The target is a MarR family transcriptional regulator from Enterobacterales.

Target sequence: MTFMQLEKILLETGRKSDGRALIAYLLDSYDAGVTDTEADSVEAETGLKKTNISAVAKKLSEAKVIEILYLDTSVEGSTLSVLRNGRWSKPFYRLTPQILSLYRRA

Starting binder sequence: SEEREILAAARHYLRERRRRGPPRRRSAREALYGEAAYFILRQPDPELAREDIRYLKRNHPGAYRGLLELHRQ

Predicted structure:
Amino acid sequence: MTFMQLEKILLETGRKSDGRALIAYLLDSYDAGVTDTEADSVEAETGLKKTNISAVAKKLSEAKVIEILYLDTSVEGSTLSVLRNGRWSKPFYRLTPQILSLYRRA
Amino acid sequence: SEEREILAAARHYLRERRRRGPPRRRSAREALYGEAAYFILRQPDPELAREDIRYLKRNHPGAYRGLLELHRQ
């Protein structure tokens, strides 16, 4: 994925500024060794409101820029899954391989 | 060339940000710097990198010049 392609996706979300802030934070987190970033951490570190984070993350997931995963604590050893087990499951954000393939090559 | 300078600026910006850590409340301009630096610097195809640099200059001229100015300081 190129810078131009990502910029087009951001424009199409109708939430360009929030989407750009989320992606920048996820890239910084990935560079620090965190592949799955909790939505609460995004709010705490960026100042974006959770509802805005959730809305833009949904659009970025639909465009295959990120994956939305949910923490499942009902089994031994907490796991992340695409399946949401209850509406109180904590969402996590993971950059897709399309984004990370360029990042890793630098 | 200006293209080589923008690549050096992107590299410098990311190095400084890694050293200091990311800002807690990133401005729209700072978020754009991060996005541009990550994708343009890491593009292995030089022609695609040039197209992205031209896109940045045309569509975000203030951010383009700001990135160069931060590097030149």

Every structure and every verdict on binding here comes from prediction, not measurement.

## Design 1: position 39

Q: What does p.Phe39Trp do in the binder's second helix?

A: It is predicted to destabilize the complex greatly, so the starting sequence remains the working design. Binder Phe39 lies against the target's hydrophobic Phe3, Leu6 and Ile99. With tryptophan, the binder cannot be placed reliably. The larger ring may not fit, though there are no new contacts to confirm this.

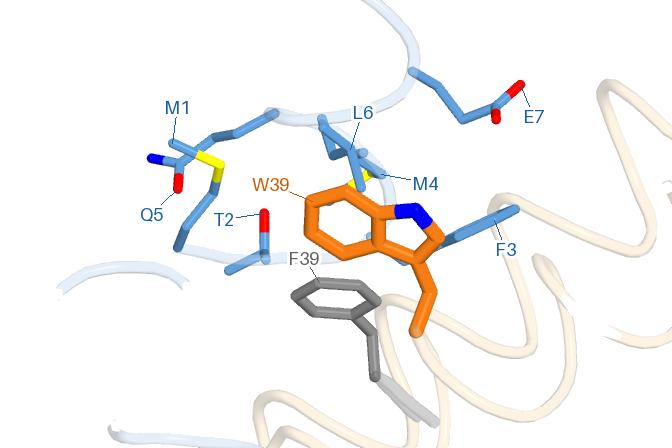
The p.Phe39Trp variant is laid onto the earlier pose, with the old side chain gray, the new one orange and target residues, including Phe3 and Leu6, blue. These views use one predicted model apiece and draw its polar contacts as dashes; only those that persist from model to model count as bonds in the text.

## Design 2: position 34

Q: How does p.Gly34Thr, also in helix 2, fare?

A: The modelled interaction gets much stronger, and this becomes the working design. Glycine has no steady partner, whereas threonine reaches target Ala24, probably filling a gap between the two helices. Elsewhere, binder Arg26 gains a hydrogen bond to that alanine's backbone, and binder Arg17 and Phe39 settle against target Asp28 and Met1, respectively.

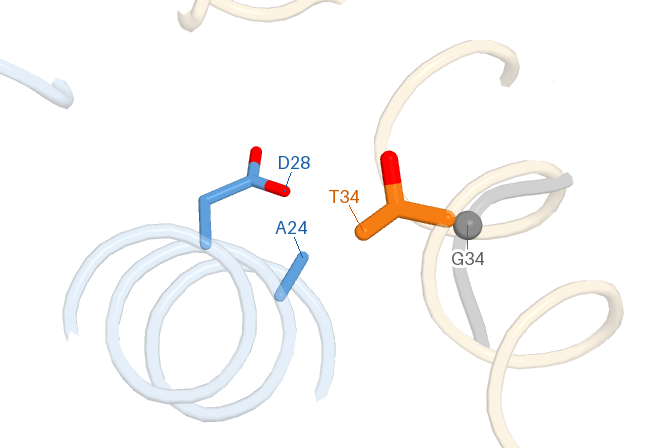
The p.Gly34Thr edit is shown beside target Ala24 and Asp28.

## Design 3: positions 31 and 35

Q: What follows from p.Ala31Val + p.Glu35Leu in helix 2?

A: The pair comes out ahead in the prediction, and both edits are carried forward. Valine keeps alanine's contact with target Arg20 and adds Ala21. Binder Glu35 forms a salt bridge with target Arg20 but sits near the like charge of Glu7. Leucine instead nestles among target Phe3, Arg20, Ile23 and Ala24. Less repulsion and a better nonpolar fit may explain the gain, but neither edit can be credited alone.

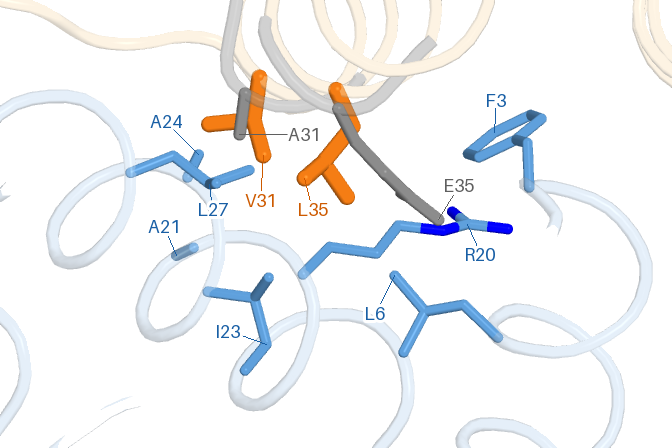
The edits p.Ala31Val + p.Glu35Leu appear with target Phe3, Arg20, Ala21, Ile23 and Ala24.

## Design 4: position 52

Q: What is the effect of p.Asp52Glu in helix 3?

A: The prediction is essentially unchanged, and the working design keeps aspartate. Both acids touch target Thr2 and Phe3 and hydrogen-bond to the backbone of Phe3 and Met4, which may be why the extra length is tolerated. Glutamate also leans on target Met4, while binder Gln43 loses its hydrogen bond to the backbone of target Met1.

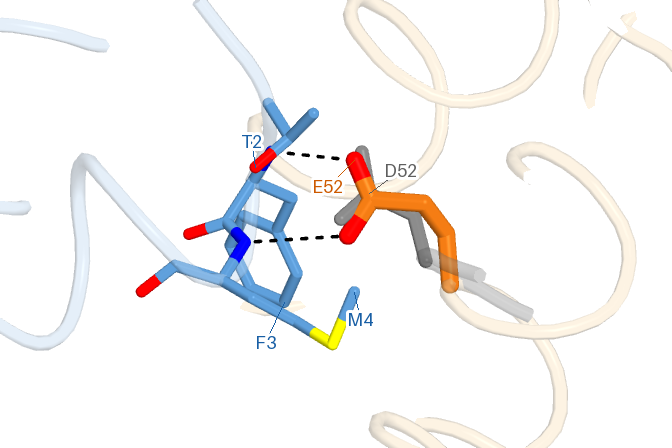
Target Thr2, Phe3 and Met4 are drawn around p.Asp52Glu.

## Design 5: position 35

Q: How does p.Leu35Tyr in helix 2 compare with the working design?

A: It comes out far behind in the prediction, so leucine stays. Tyrosine gives up target Ala24 but reaches Leu6, Glu7 and Leu10, and hydrogen-bonds to Glu7. Meanwhile, binder Gln43 and Asp52 lose contacts with target Met1 and Thr2, respectively. The bulky ring may shift the binder's seating, so touching more of the target need not mean fitting it better.

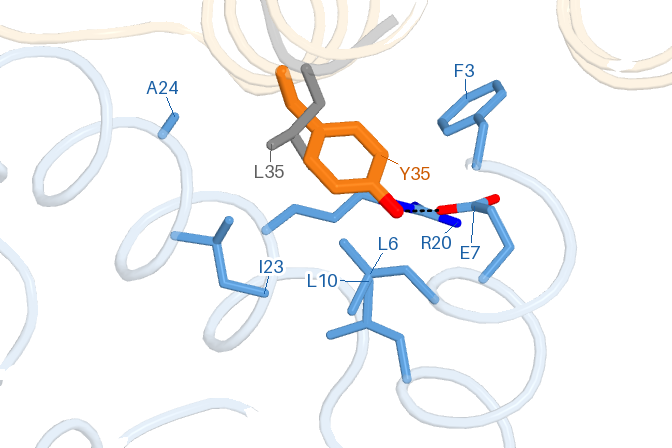
The p.Leu35Tyr edit is shown among target Phe3, Leu6, Glu7, Leu10 and Ala24.

## Design 6: position 42

Q: What happens with p.Arg42Met at the end of helix 2?

A: The modelled interaction gets weaker, and the edit is dropped. Methionine preserves arginine's contacts with target Leu102 and Tyr103 but cannot form its salt bridge with Asp31. Binder Gln43 also loses its bond to target Met1. This suggests that charge matters here as well as a long side chain.

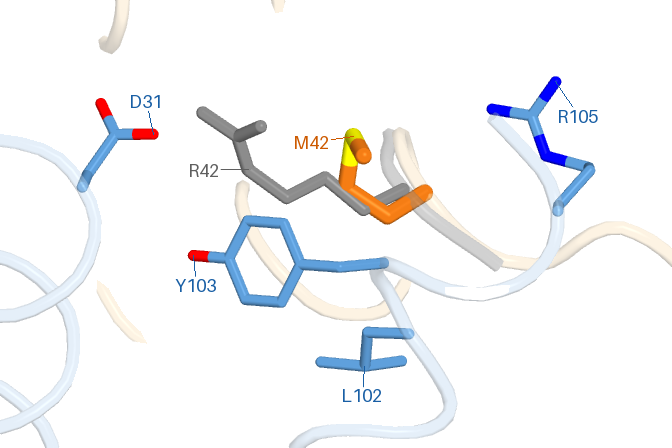
The p.Arg42Met edit appears beside target Asp31, Leu102 and Tyr103.

## Design 7: position 39

Q: Where does p.Phe39Val in helix 2 leave the binder?

A: It falls far behind in the prediction, and phenylalanine is retained. The ring spans target Met1, Thr2, Phe3, Leu6 and Leu102, while valine reaches only Phe3. Binder Leu35 also parts from target Ala24, and binder Tyr55 loses its hydrogen bond to target Glu7. Valine is hydrophobic but probably too short to fill this space.

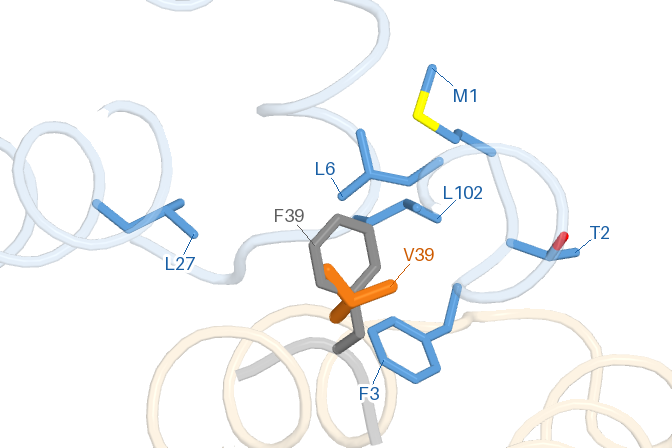
Target Met1, Thr2, Phe3, Leu6 and Leu102 are drawn with p.Phe39Val.

## Design 8: position 38

Q: What does p.Tyr38Arg do in helix 2?

A: It is predicted to destabilize the complex and is not kept. Tyrosine rests against target Leu27, Asp28 and Asp31 and hydrogen-bonds to Asp28. Arginine touches target Leu27 and Tyr103 and forms salt bridges with both aspartates, but binder Arg42 loses its own bridge to target Asp31. The two arginines may compete, and the new charge pairs may not make up for the missing ring.

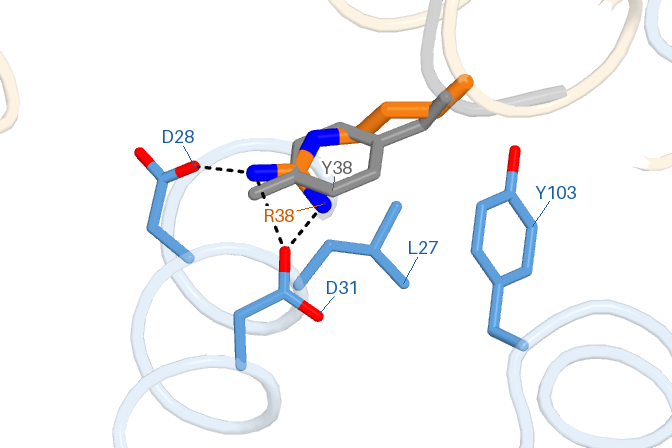
The p.Tyr38Arg edit is shown with target Leu27, Asp28, Asp31 and Tyr103.

## Design 9: positions 31 and 44

Q: How does p.Val31Ala + p.Pro44Gln, in helix 2 and the following loop, fare?

A: The pair comes out about level in the prediction, so the working design stands. Alanine touches target Arg20 and Ala21, as valine does. Proline only grazes the target's C-terminal end, whereas glutamine hydrogen-bonds to the backbone of Leu102 and Arg104 there. Binder Tyr55 loses its bond to target Glu7. The edits may each matter little, or their effects may cancel.

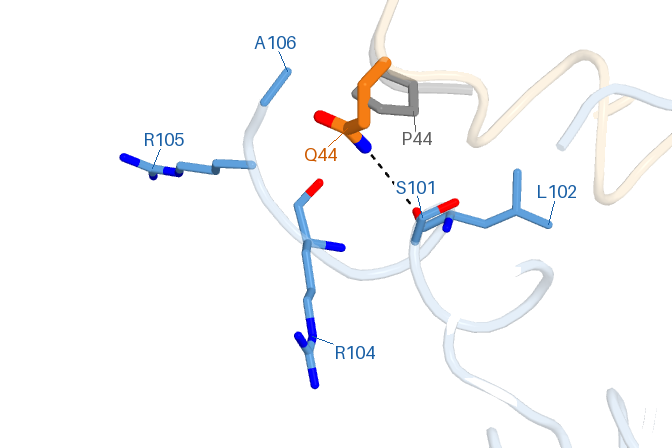
The p.Pro44Gln edit appears near target Ser101, Leu102 and Arg104.

## Design 10: position 55

Q: What comes of p.Tyr55Ile in helix 3?

A: The modelled interaction gets much weaker, so tyrosine stays. Its ring lies across target Phe3, Met4 and Glu7, with a hydrogen bond to Glu7. Isoleucine keeps only the Met4 contact. Binder Leu56 and His60 now meet target Phe3, but apparently cannot replace tyrosine's broad face and polar tip.

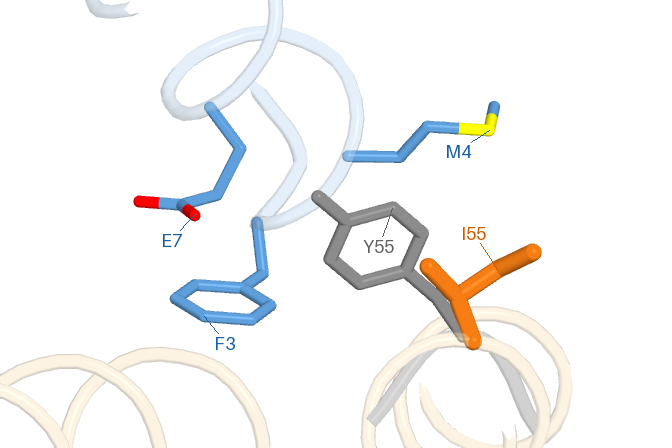
Target Phe3, Met4 and Glu7 are drawn beside p.Tyr55Ile.

## Design 11: positions 43 and 44

Q: What is the effect of p.Gln43Asn + p.Pro44Gln in the loop after helix 2?

A: Together they come out behind in the prediction, and neither is kept. Binder Gln43 hydrogen-bonds to the backbone of target Met1, while the shorter asparagine merely brushes Thr2 and Leu102. Binder Gln44 touches target Leu102 and Arg104 without the hydrogen bonds of design 9, and binder Tyr55 again loses its bond to target Glu7. Lost reach at position 43 is a plausible cause, though that edit is not tested alone.

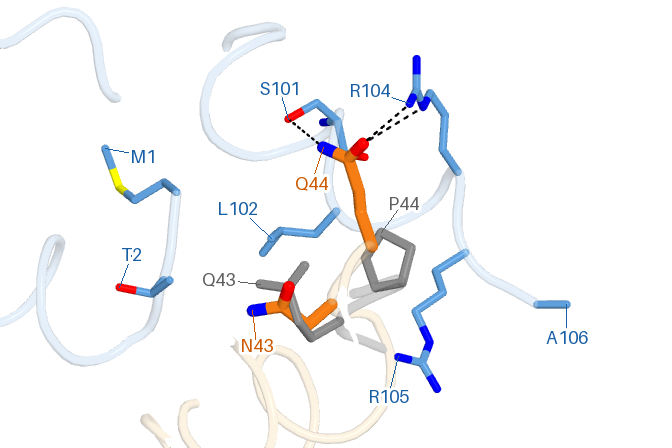
The edits p.Gln43Asn + p.Pro44Gln are shown with target Met1, Thr2, Leu102 and Arg104.

## Design 12: position 52

Q: How does the complex respond to p.Asp52Leu in helix 3?

A: The edit is predicted to destabilize it severely, and aspartate remains. Binder Asp52 hydrogen-bonds to the backbone of target Phe3 and Met4, at the start of a helix where exposed amide groups typically welcome an acid. Leucine's side chain cannot make such bonds. That explanation is an inference, since the variant yields no dependable bound arrangement.

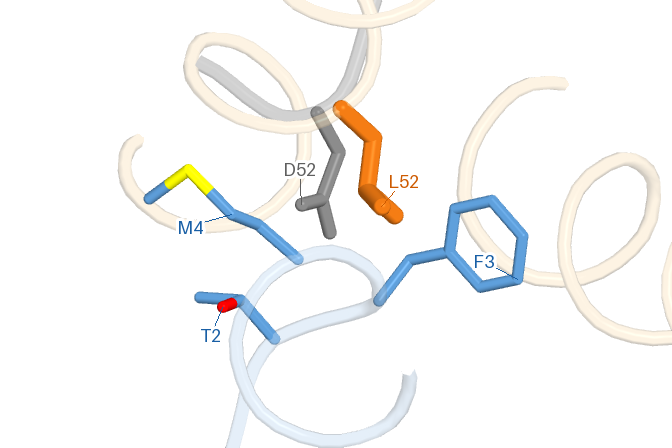
The p.Asp52Leu variant is laid onto the earlier pose beside target Thr2, Phe3 and Met4.

## Design 13: positions 39 and 60

Q: What happens with p.Phe39Ile + p.His60Tyr, in helix 2 and the loop after helix 3?

A: The modelled interaction gets far weaker, and both edits are dropped. Isoleucine keeps most of phenylalanine's partners but loses target Met1. Tyrosine keeps histidine's hydrogen bond to target Glu7 and adds one to Arg20. Binder Arg42, Gln43 and Tyr55 all lose polar links to the target. The other results at position 39 cast suspicion on isoleucine, but the two effects cannot be separated.

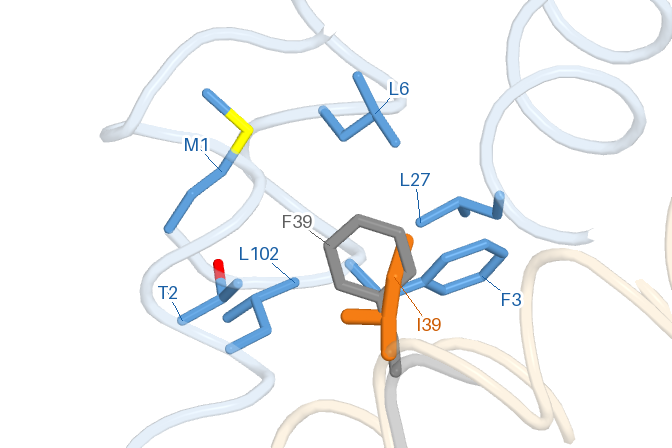
The p.Phe39Ile edit appears among target Met1, Thr2, Phe3, Leu6 and Leu102.

## Design 14: position 56

Q: What does p.Leu56Val do in helix 3?

A: It is predicted to stabilize the complex and joins the working design. Leucine hardly meets target Phe3, whereas valine sits against it. Binder Pro44 gains contact with target Ser101, although binder Asp52 loses its bond to the backbone of target Met4. The more compact side chain may let the helix settle better around the target's aromatic ring.

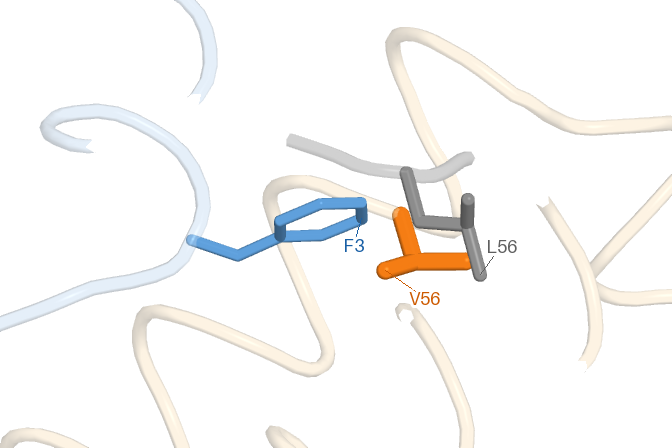
Target Phe3 is drawn next to p.Leu56Val.

## Design 15: position 35

Q: How does p.Leu35Ala in helix 2 compare?

A: It comes out behind in the prediction, so leucine is retained. Leucine fits among target Phe3, Arg20, Ile23 and Ala24, a patch that alanine only skims. Binder Leu32, Ala36 and Phe39 pick up contacts nearby, but these apparently do not compensate for the space left empty.

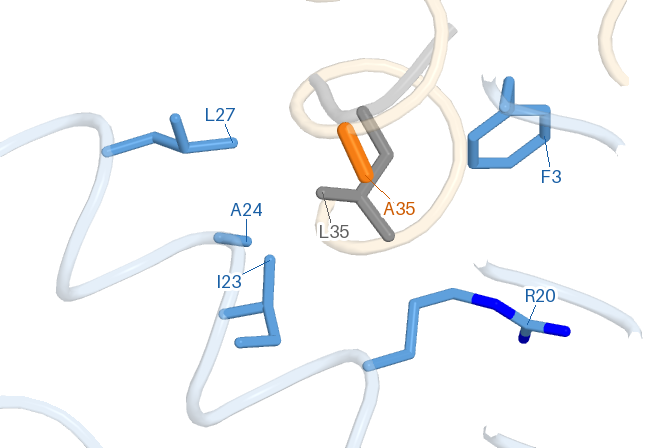
The p.Leu35Ala edit is shown with target Phe3, Arg20, Ile23 and Ala24.

## Design 16: positions 52 and 55

Q: What follows from p.Asp52His + p.Tyr55Met in helix 3?

A: The pair is predicted to destabilize the complex greatly, and the working design stands. Binder Asp52 and Tyr55 both touch target Phe3, and they hydrogen-bond to its backbone and to target Glu7, respectively. The variant has no trustworthy placement, so its contacts are unknown. Removing both the acid and the hydroxyl-bearing ring probably undoes this polar anchoring, though each edit's share is unclear.

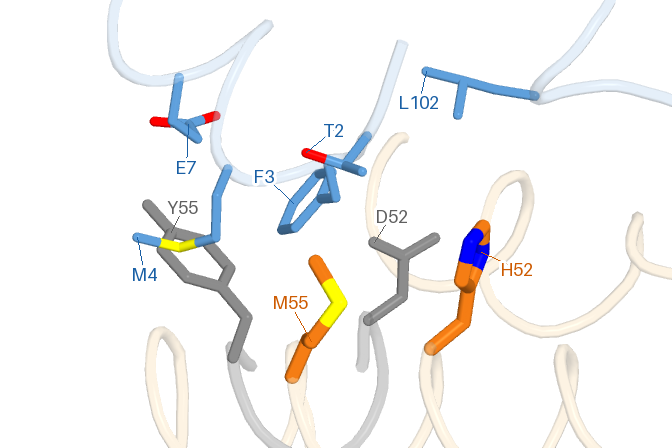
The edits p.Asp52His + p.Tyr55Met appear with target Thr2, Phe3, Met4 and Glu7.

## Design 17: position 18

Q: What is the effect of p.Arg18Pro in helix 1?

A: The modelled interaction stays about the same, and arginine is kept. Its salt bridge with target Asp31 disappears, proline finds no lasting partner, and binder Arg26 loses contact with target Tyr25. Proline also tends to disrupt helices, so the level result suggests that this part of the binder contributes little.

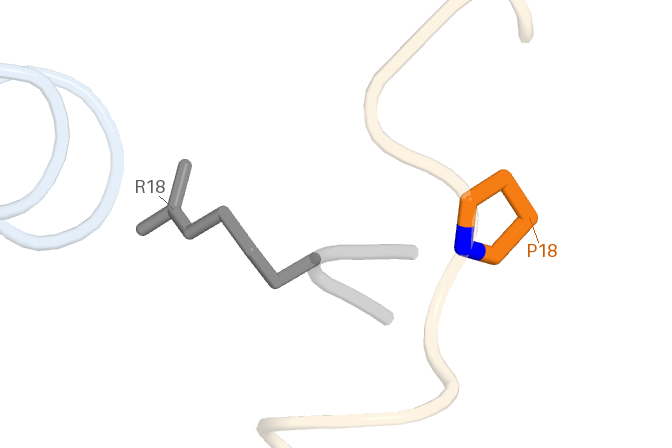
The p.Arg18Pro edit is shown with the old binder laid onto the new pose and no target residue close enough to draw.

## What the predictions favor

Design 14 is the best overall and comes out far ahead of the start in the prediction. It carries p.Ala31Val + p.Gly34Thr + p.Glu35Leu + p.Leu56Val, and its interface is modelled with confidence.

Final binder sequence: SEEREILAAARHYLRERRRRGPPRRRSAREVLYTLAAYFILRQPDPELAREDIRYVKRNHPGAYRGLLELHRQ

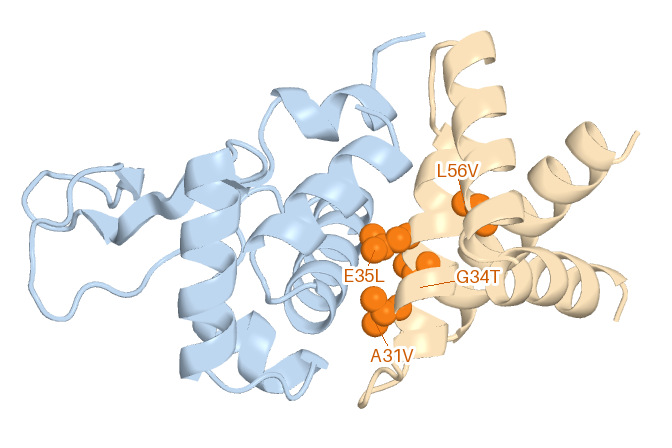
The whole final complex is shown with the target pale blue, the binder pale orange and the side chains that differ from the start as orange spheres.

The predictions favor a binder whose second and third helices surround target Phe3 with nonpolar side chains of well-matched size. That means phenylalanine at binder position 39 over tryptophan or valine, leucine at 35 over tyrosine or alanine, and valine at 56 over leucine. Threonine is strongly preferred to glycine at 34, although its contact with target Ala24 is not a steady feature of the final model.

Around this core, they favor an acid at binder position 52 for the target's backbone, tyrosines at 55 and 38 for target Glu7 and Asp28, and arginine at 42 for target Asp31. Glutamine at binder position 43 may help, while position 18 and, less certainly, positions 31 and 44 appear tolerant. The predictions weigh against overfilling or hollowing out the core, replacing these polar anchors with nonpolar residues, and adding a salt bridge at the cost of an existing ring and a neighbor's charge pair.